The target is a lipoyl-binding domain-containing protein from Desulfobulbaceae, possibly just one domain of it: MITVNNQTYNVTVALADGSQVPTAGGITVAPAAAAAPEKEGTDVDAPTPGNIIKILVDVGENVVVNQPLVVMEAMKMESEVNAPCAGKILAIHVGAGDAVQASESLLTIG

The starting binder is an antibody Fv: VH: QVQLQQSGAELVKPGASVKLSCKASGYTFTTYNMYWVKQRPGQGLEWIGEIMPNKGKANFNEKFKSKATLTVDKSSSTAYMQLSSLTSEDSAVYYCTRGPNHRYWGQGTLVTVSA VL: DIQMTQSPASLSVSVGETVTITCRASENILIVLAWYQQKQGKSPQLLVYAVSNLADGVPSRFSGSGSGTQYSLKINSLQSEDFGSYYCQHYLRDPYTFGGGTKLEIK

The predicted pose of the binder on its target:
Amino acid sequence: MITVNNQTYNVTVALADGSQVPTAGGITVAPAAAAAPEKEGTDVDAPTPGNIIKILVDVGENVVVNQPLVVMEAMKMESEVNAPCAGKILAIHVGAGDAVQASESLLTIG
Amino acid sequence: QVQLQQSGAELVKPGASVKLSCKASGYTFTTYNMYWVKQRPGQGLEWIGEIMPNKGKANFNEKFKSKATLTVDKSSSTAYMQLSSLTSEDSAVYYCTRGPNHRYWGQGTLVTVSA
Amino acid sequence: DIQMTQSPASLSVSVGETVTITCRASENILIVLAWYQQKQGKSPQLLVYAVSNLADGVPSRFSGSGSGTQYSLKINSLQSEDFGSYYCQHYLRDPYTFGGGTKLEIK
């Protein structure tokens, strides 16, 4: 979004990601109060709601990109949730048999 | 330390049933599935099946589906396998092992089926 | 079911030699493969997981490799404690089948 009016007014543009832009007034992304997550690493989130069928890795294991990490069942179909990056498994947040929501963190890779 | 302690050796007659136990310690029992493996004397390893401790849901190698029954007792962190209608082909060492990649193994339980 | 074909079934070799054991899966197992060592009278022990990661305490003379359907375990400079049986296993989906095993004997 962009306006060519010289009347720059507090306007915002949004497209991909939080980026829109405005503006006059110098909107800054004032950092949302720095909520400091203590946890380092990349969360691997559930892509859909479903049930955890089994966990294919243990804490401390090294994994590579696309390695299967967890088997989930959603809508009566089993599928693997794969590693989005290489690294070491830092924590596993779920157990076999757990029900999870979409976007719930299943485990952390660091 | 993760430990899997299995019950003692069994000497049983053909046609009987036997129930083997595997007591887990050193981890949260419900996080990982428990697996069972058969090894006949001088033979390789055969995967029998698995059980999800939280839900008690079991899956089996089709070869063992009518032979084995898997259960758990969450309060004692113990997994069980019952073998039914025993024959001499069931004489073997049976292992429990913890997922995900069978990293931890019990010491094995010898079952001998003898007339 | 995913079948695992392991070869050779046995080897007779001397201390200090290098050995390679192979395992073929009947379909792509996405590097979800482990190797186990079993000494006579003992439980199997994990050596390698996810193809190439050594389990804790496993000497660096062991190494795993492969992808797709073809995988190998290599043991460099064999030691006397390395004799025993070796098994591959996939753990992608049920049943988690093992290879037929390789018995490694002293020559």

The site spans a strand carrying Lys54, the following stretch with acidic Asp58 and Glu61, and loops around Pro68 and Ala96. Binder residues are marked HC (heavy chain) or LC (light chain) and numbered sequentially along each chain; unmarked residues belong to the target.

All structures and binding effects here come from a prediction model, not from experiments. Each mutant is built on and compared with the baseline, the best design so far, and its replacements are carried forward only where stated.

## Mutant 1: LC 51

LC p.Val51Thr alters a CDR-L2 residue with no lasting target contact. The mutant ranks higher and becomes the baseline. Threonine makes no stable contact either. HC Tyr32 now leans against Asp58, but nothing local explains the gain.

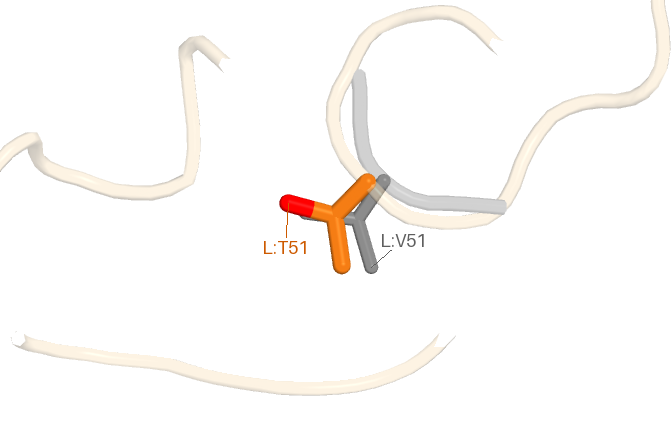
LC p.Val51Thr, old side chain gray and new orange, with no target residue (blue elsewhere) near enough to draw. Throughout, dashed lines are the polar contacts of just the one model drawn; only those that persist from model to model count as bonds in the text.

## Mutant 2: LC 49 and 91

In LC p.Tyr49Glu/p.Tyr91Phe, the first tyrosine lies against Glu61 and hydrogen-bonds to the Asn62 backbone; the second grazes Leu56. Computed binding drops sharply, and no reliable complex emerges. Repulsion between the new glutamate and Glu61 is plausible, though neither replacement is tested alone.

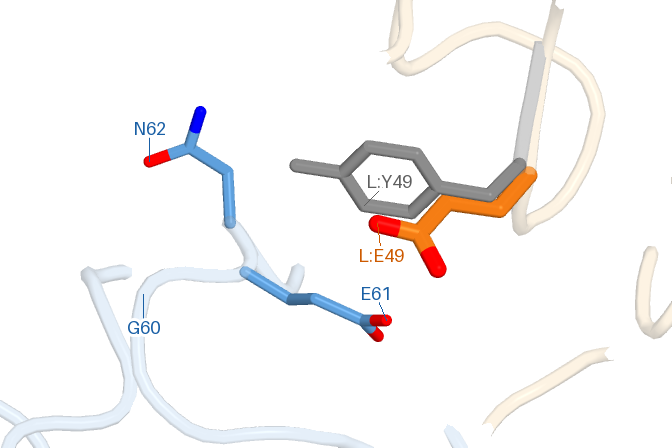
LC p.Tyr49Glu, overlaid on the earlier pose, beside Gly60, Glu61 and Asn62.

## Mutant 3: HC 100

HC p.Pro100Phe replaces a CDR-H3 proline resting on Leu56, Val57 and Asp58. This is predicted to be severely damaging. The binder cannot be placed with confidence, perhaps because the aromatic ring lacks room.

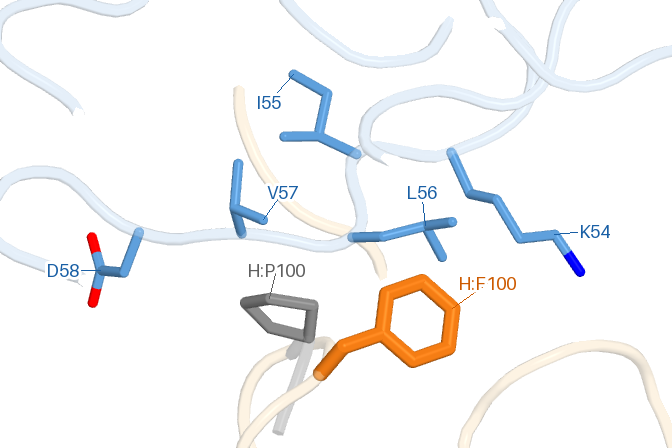
HC p.Pro100Phe with target residues Lys54 through Asp58.

## Mutant 4: HC 99 and 103, LC 96

Before HC p.Gly99Asp/HC p.Arg103Gln/LC p.Tyr96Gln, the glycine has no regular partner, the arginine pairs with Glu61, and the tyrosine hydrogen-bonds to Lys54. Computed binding goes up, and all three are kept.

HC Asp99 forms a salt bridge with Lys54, while HC Glu50 loses its own. HC Gln103 disengages, LC Gln96 only brushes Lys54, and hydrogen bonds from HC Asn101 and LC Tyr49 disappear. The new charge pair may outweigh these losses, but individual credit is uncertain.

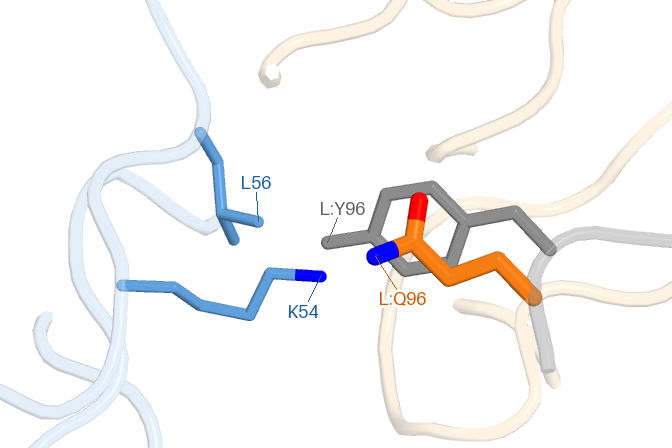
LC p.Tyr96Gln with Lys54 and Leu56.

## Mutant 5: HC 100

HC p.Pro100Trp replaces the proline, now seated on Leu56 and Val57. The mutant ranks far lower. Tryptophan finds no stable contact, although HC Tyr32 and HC Glu50 gain polar ones. Bulk again seems a poor fit here.

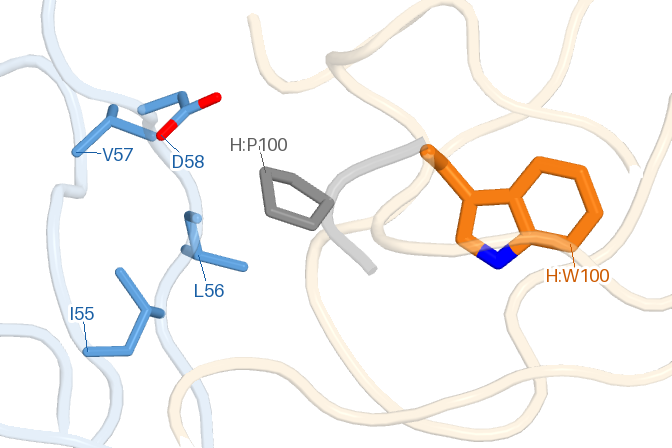
HC p.Pro100Trp with Ile55 through Asp58.

## Mutant 6: LC 30 and 32

LC p.Leu30Met/p.Val32Ala changes CDR-L1 residues that both lie against Pro68. The pair is expected to hurt binding. Methionine retains the contact and HC Glu50 regains Lys54, but alanine lets go of Pro68, probably being too short.

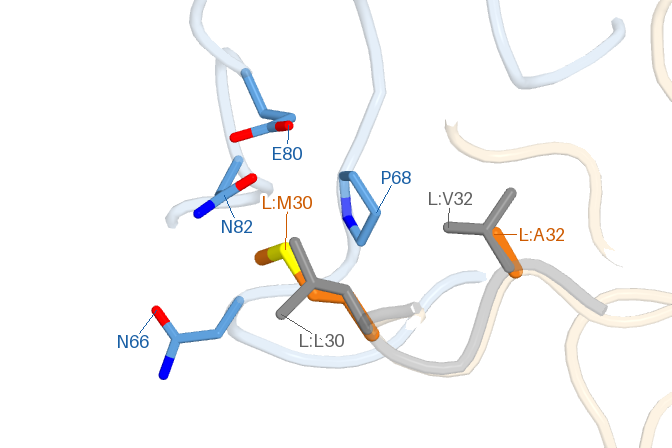
LC p.Leu30Met/p.Val32Ala near Pro68 and Glu80.

## Mutant 7: HC 31, LC 92

HC p.Thr31Glu/LC p.Leu92Val replaces a threonine hydrogen-bonded backbone to backbone with Ala96 and a leucine touching Glu80. Computed binding falls steeply. Glutamate merely skims Gly95 and Ala96, and valine contacts Pro68 instead. Despite gains elsewhere, HC Tyr32 loses its bond to Asp58 and HC Asp99 its bridge to Lys54. The added acid may unsettle the heavy chain on this acidic surface.

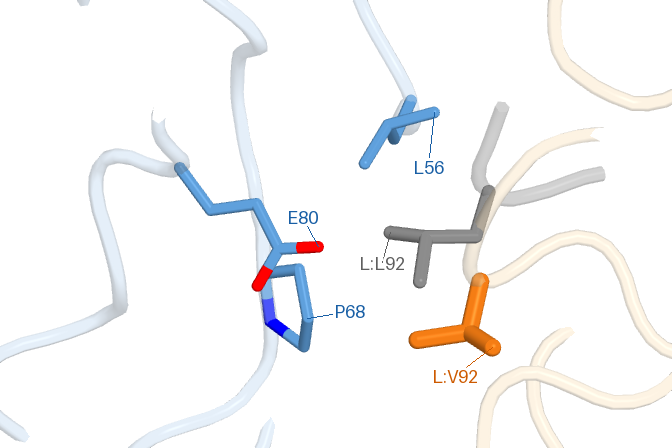
LC p.Leu92Val with Leu56, Pro68 and Glu80.

## Mutant 8: HC 54, LC 49

HC p.Asn54Lys/LC p.Tyr49Arg replaces an asparagine hydrogen-bonded to Asp98 and a tyrosine resting on Glu61. The combination is predicted to be advantageous and joins the baseline. HC Lys54 contacts Gly97 and forms a salt bridge with Asp98, while LC Arg49 stays against Glu61. LC Asp94 loses its bridge to target Lys54. Both new positive charges sit beside acids, which likely explains the gain.

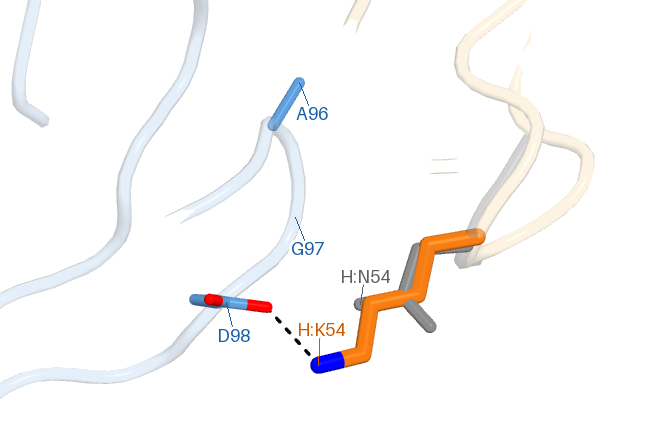
HC p.Asn54Lys with Ala96, Gly97 and Asp98.

## Mutant 9: LC 32 and 96

LC p.Val32Leu/p.Gln96Tyr enlarges the valine on Pro68 and reverts the glutamine that grazes Lys54. This design ranks much lower. Leucine still meets Pro68; tyrosine and HC Glu50 re-engage Lys54, but LC Tyr91 loses a backbone hydrogen bond to it. The contacts hardly explain such a drop, though crowding is possible.

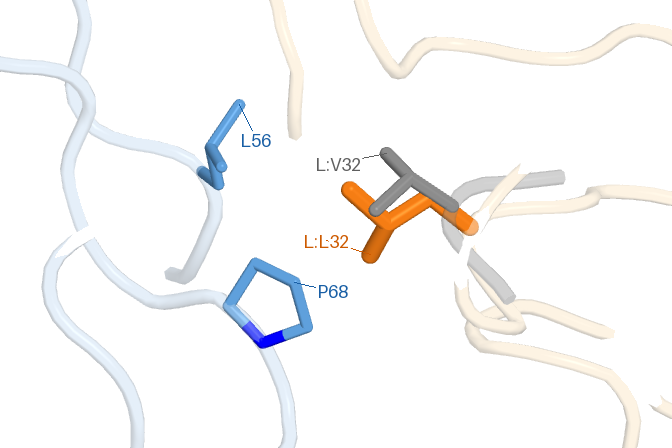
LC p.Val32Leu with Leu56 and Pro68.

## Mutant 10: LC 49

LC p.Arg49Phe exchanges the arginine lying against Glu61. Computed binding goes down. Phenylalanine touches the same residue, while the bonds around Lys54 rearrange. This single replacement suggests that positive charge near Glu61 adds something beyond packing.

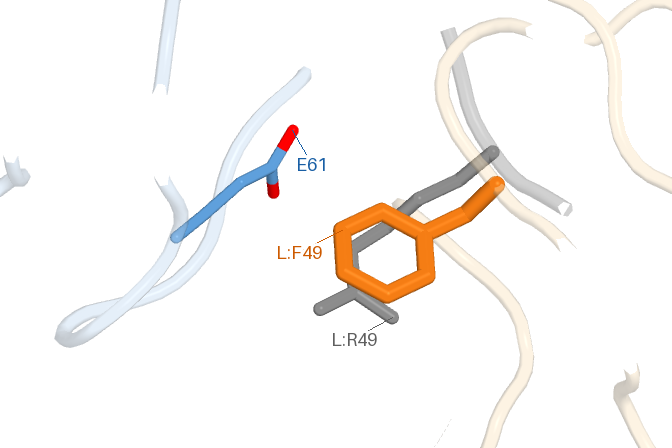
LC p.Arg49Phe beside Glu61.

## Mutant 11: HC 31 and 99

HC p.Thr31Ile/p.Asp99Trp alters the backbone partner of Ala96 and a salt-bridge partner of Lys54. Together they are predicted to be damaging. Isoleucine only brushes Gly95 and Ala96, and tryptophan hydrogen-bonds to the Ile55 backbone. Other acids take up Lys54, but HC Tyr32 and HC Arg98 release Asp58, suggesting that the added bulk displaces neighbours.

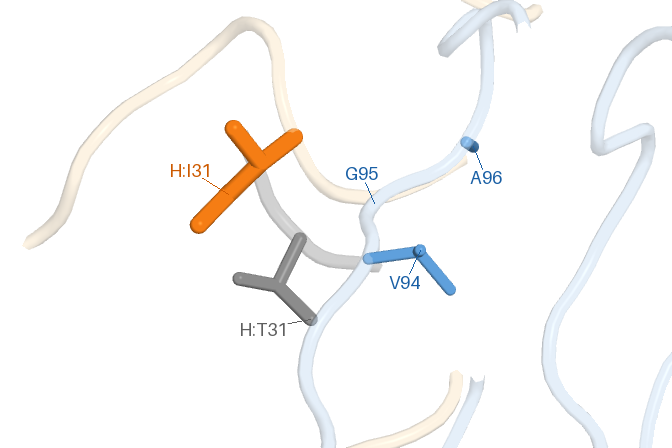
HC p.Thr31Ile with Val94, Gly95 and Ala96.

## Mutant 12: HC 32

HC p.Tyr32His replaces a tyrosine hydrogen-bonded to Asp58. It is predicted to be tolerated, ranking about level, and is not kept. Histidine has no persistent contact, and Lys54 trades HC Asp99 and LC Tyr91 for LC Asp94. The tyrosine's bond appears dispensable in this setting.

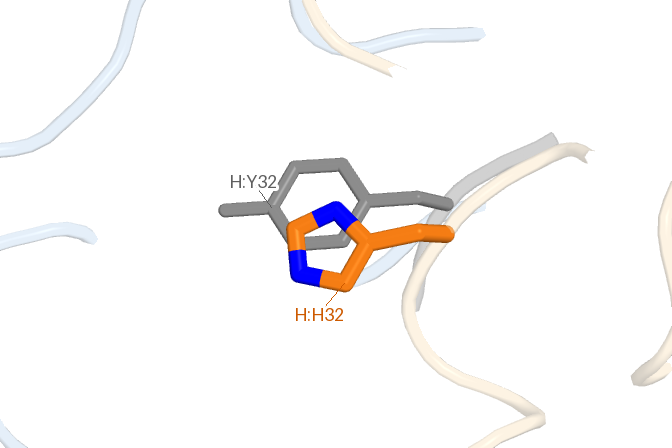
HC p.Tyr32His, with the old binder overlaid on the new pose and no target residue close enough to draw.

## Mutant 13: HC 100 and 101

In HC p.Pro100Gly/p.Asn101His, the outgoing proline sits on Ile55, Leu56 and Val57, and the asparagine hydrogen-bonds to Asp58. The mutant ranks higher and is the new baseline. Glycine lightly touches Ile55 through Asp58 and Glu61, and histidine lies against Asp58. Lys54 again trades HC Asp99 and LC Tyr91 for LC Asp94. A more flexible loop may let histidine settle, though the two effects cannot be separated.

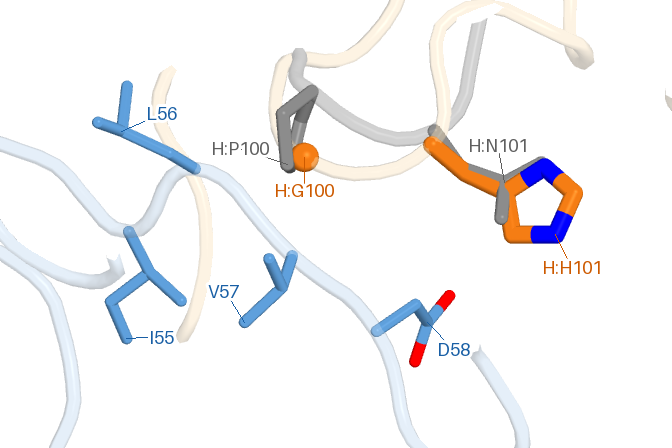
HC p.Pro100Gly/p.Asn101His with Ile55 through Asp58.

## Mutant 14: HC 52 and 99

HC p.Met52Tyr/p.Asp99Met replaces a methionine nestled among Ile53, Ala96 and Gly97 and an aspartate now just grazing Lys54 and Ile55. The pair is expected to hurt binding badly. Tyrosine contacts Gly95 and Ala96, and HC Met99 finds no lasting partner. New polar contacts form elsewhere, but HC Thr31 loses Ala96 and HC Tyr32 loses Ile55 and Val57. The rigid ring may fit worse than flexible methionine.

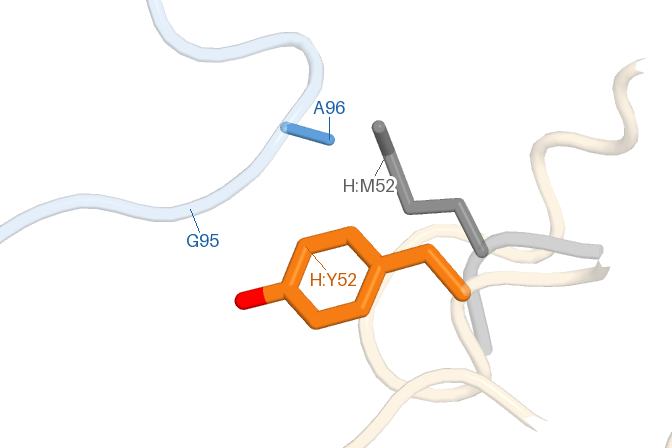
HC p.Met52Tyr near Gly95 and Ala96, with the old binder overlaid on the new pose.

## Mutant 15: HC 100, LC 92

HC p.Gly100Pro/LC p.Leu92Ser reverts the glycine skimming the Leu56 loop and shortens the leucine on Glu80. Computed binding goes far down. Proline regains Leu56 and Val57, but HC His101 shifts from Asp58 to Glu61. Serine scarcely reaches Leu56, Val71 and Glu80, and LC Leu30 also leaves Glu80. Loop stiffening and lost packing could both contribute.

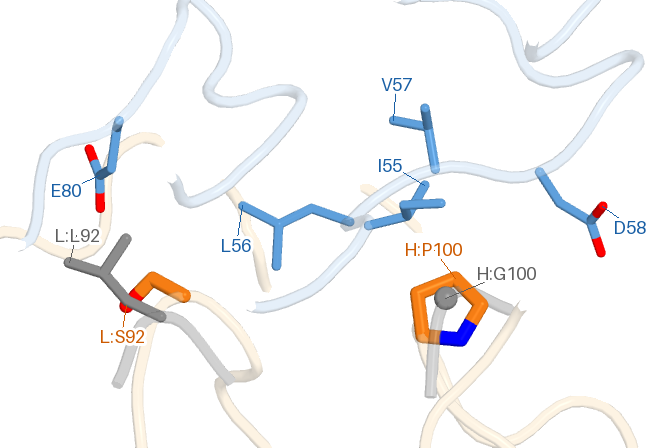
HC p.Gly100Pro/LC p.Leu92Ser with Ile55 through Asp58 and Glu80.

## Mutant 16: LC 49 and 50

LC p.Arg49Lys/p.Ala50Leu changes an arginine now salt-bridged to Glu61 and an alanine faintly touching Glu61 and Gln67. The result ranks far lower. Lysine preserves the bridge, while leucine presses on Gln67; LC Ile31 loses Gln67 and LC Leu30 loses Glu80. With the charge retained, crowding by leucine is the likelier cause.

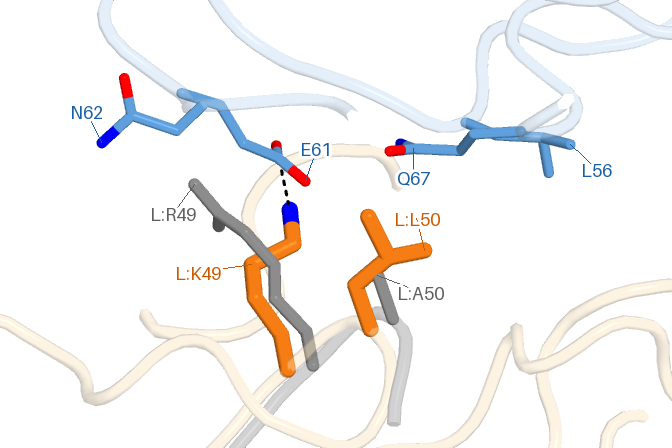
LC p.Arg49Lys/p.Ala50Leu with Leu56, Glu61, Asn62 and Gln67.

## Mutant 17: LC 50

LC p.Ala50Asn changes only that alanine beside Glu61 and Gln67. It is predicted to be damaging. Asparagine touches and hydrogen-bonds to Gln67, so contacts alone do not explain the loss. Fitting a larger, polar group may cost more than the bond returns.

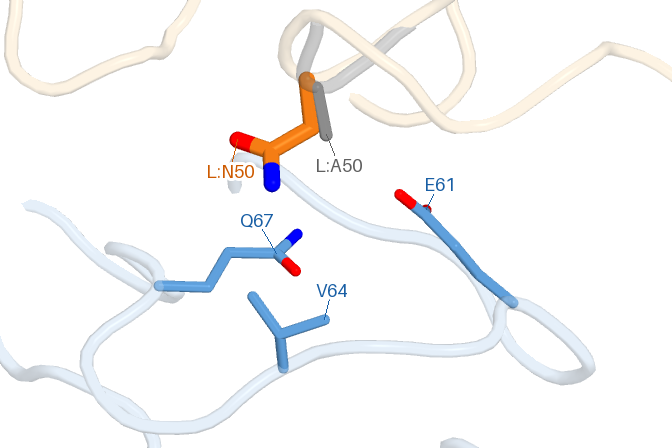
LC p.Ala50Asn with Glu61, Val64 and Gln67.

## The resulting design

Mutant 13 is the overall best, ranking far above the start with a confidently predicted interface. It carries HC p.Asn54Lys/p.Gly99Asp/p.Pro100Gly/p.Asn101His/p.Arg103Gln and LC p.Tyr49Arg/p.Val51Thr/p.Tyr96Gln.

Its sequence is: VH: QVQLQQSGAELVKPGASVKLSCKASGYTFTTYNMYWVKQRPGQGLEWIGEIMPKKGKANFNEKFKSKATLTVDKSSSTAYMQLSSLTSEDSAVYYCTRDGHHQYWGQGTLVTVSA VL: DIQMTQSPASLSVSVGETVTITCRASENILIVLAWYQQKQGKSPQLLVRATSNLADGVPSRFSGSGSGTQYSLKINSLQSEDFGSYYCQHYLRDPQTFGGGTKLEIK

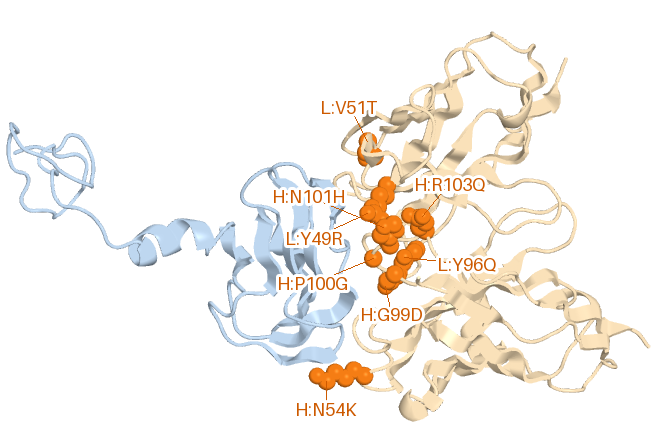
The final complex, target pale blue and binder pale orange, with side chains changed from the start as orange spheres.

## What this target wants

The predictions favor matched charges: HC Lys54 at Asp98, HC Arg98 at Asp58, LC Arg49 at Glu61 and LC Arg93 at Glu80, with acidic HC Glu50 and LC Asp94 around target Lys54.

They also favor medium-sized nonpolar side chains: HC Met52 against Ile53 and the Ala96 loop, and LC Leu30, LC Ile31, LC Val32 and LC Leu92 across Gln67, Pro68 and Glu80. HC Thr31 supplies a backbone bond to Ala96, and HC His101 covers Asp58 beside a compact HC Gly100. Threonine is preferred to valine at LC 51 despite lacking stable contact.

The clearest things to avoid are large aromatics at HC 100, enlarging LC Ala50 and swapping LC Arg49 for a nonpolar ring. Combined replacements also caution against an acid at LC 49 and against disturbing HC Thr31, HC Met52, LC Val32 or LC Leu92.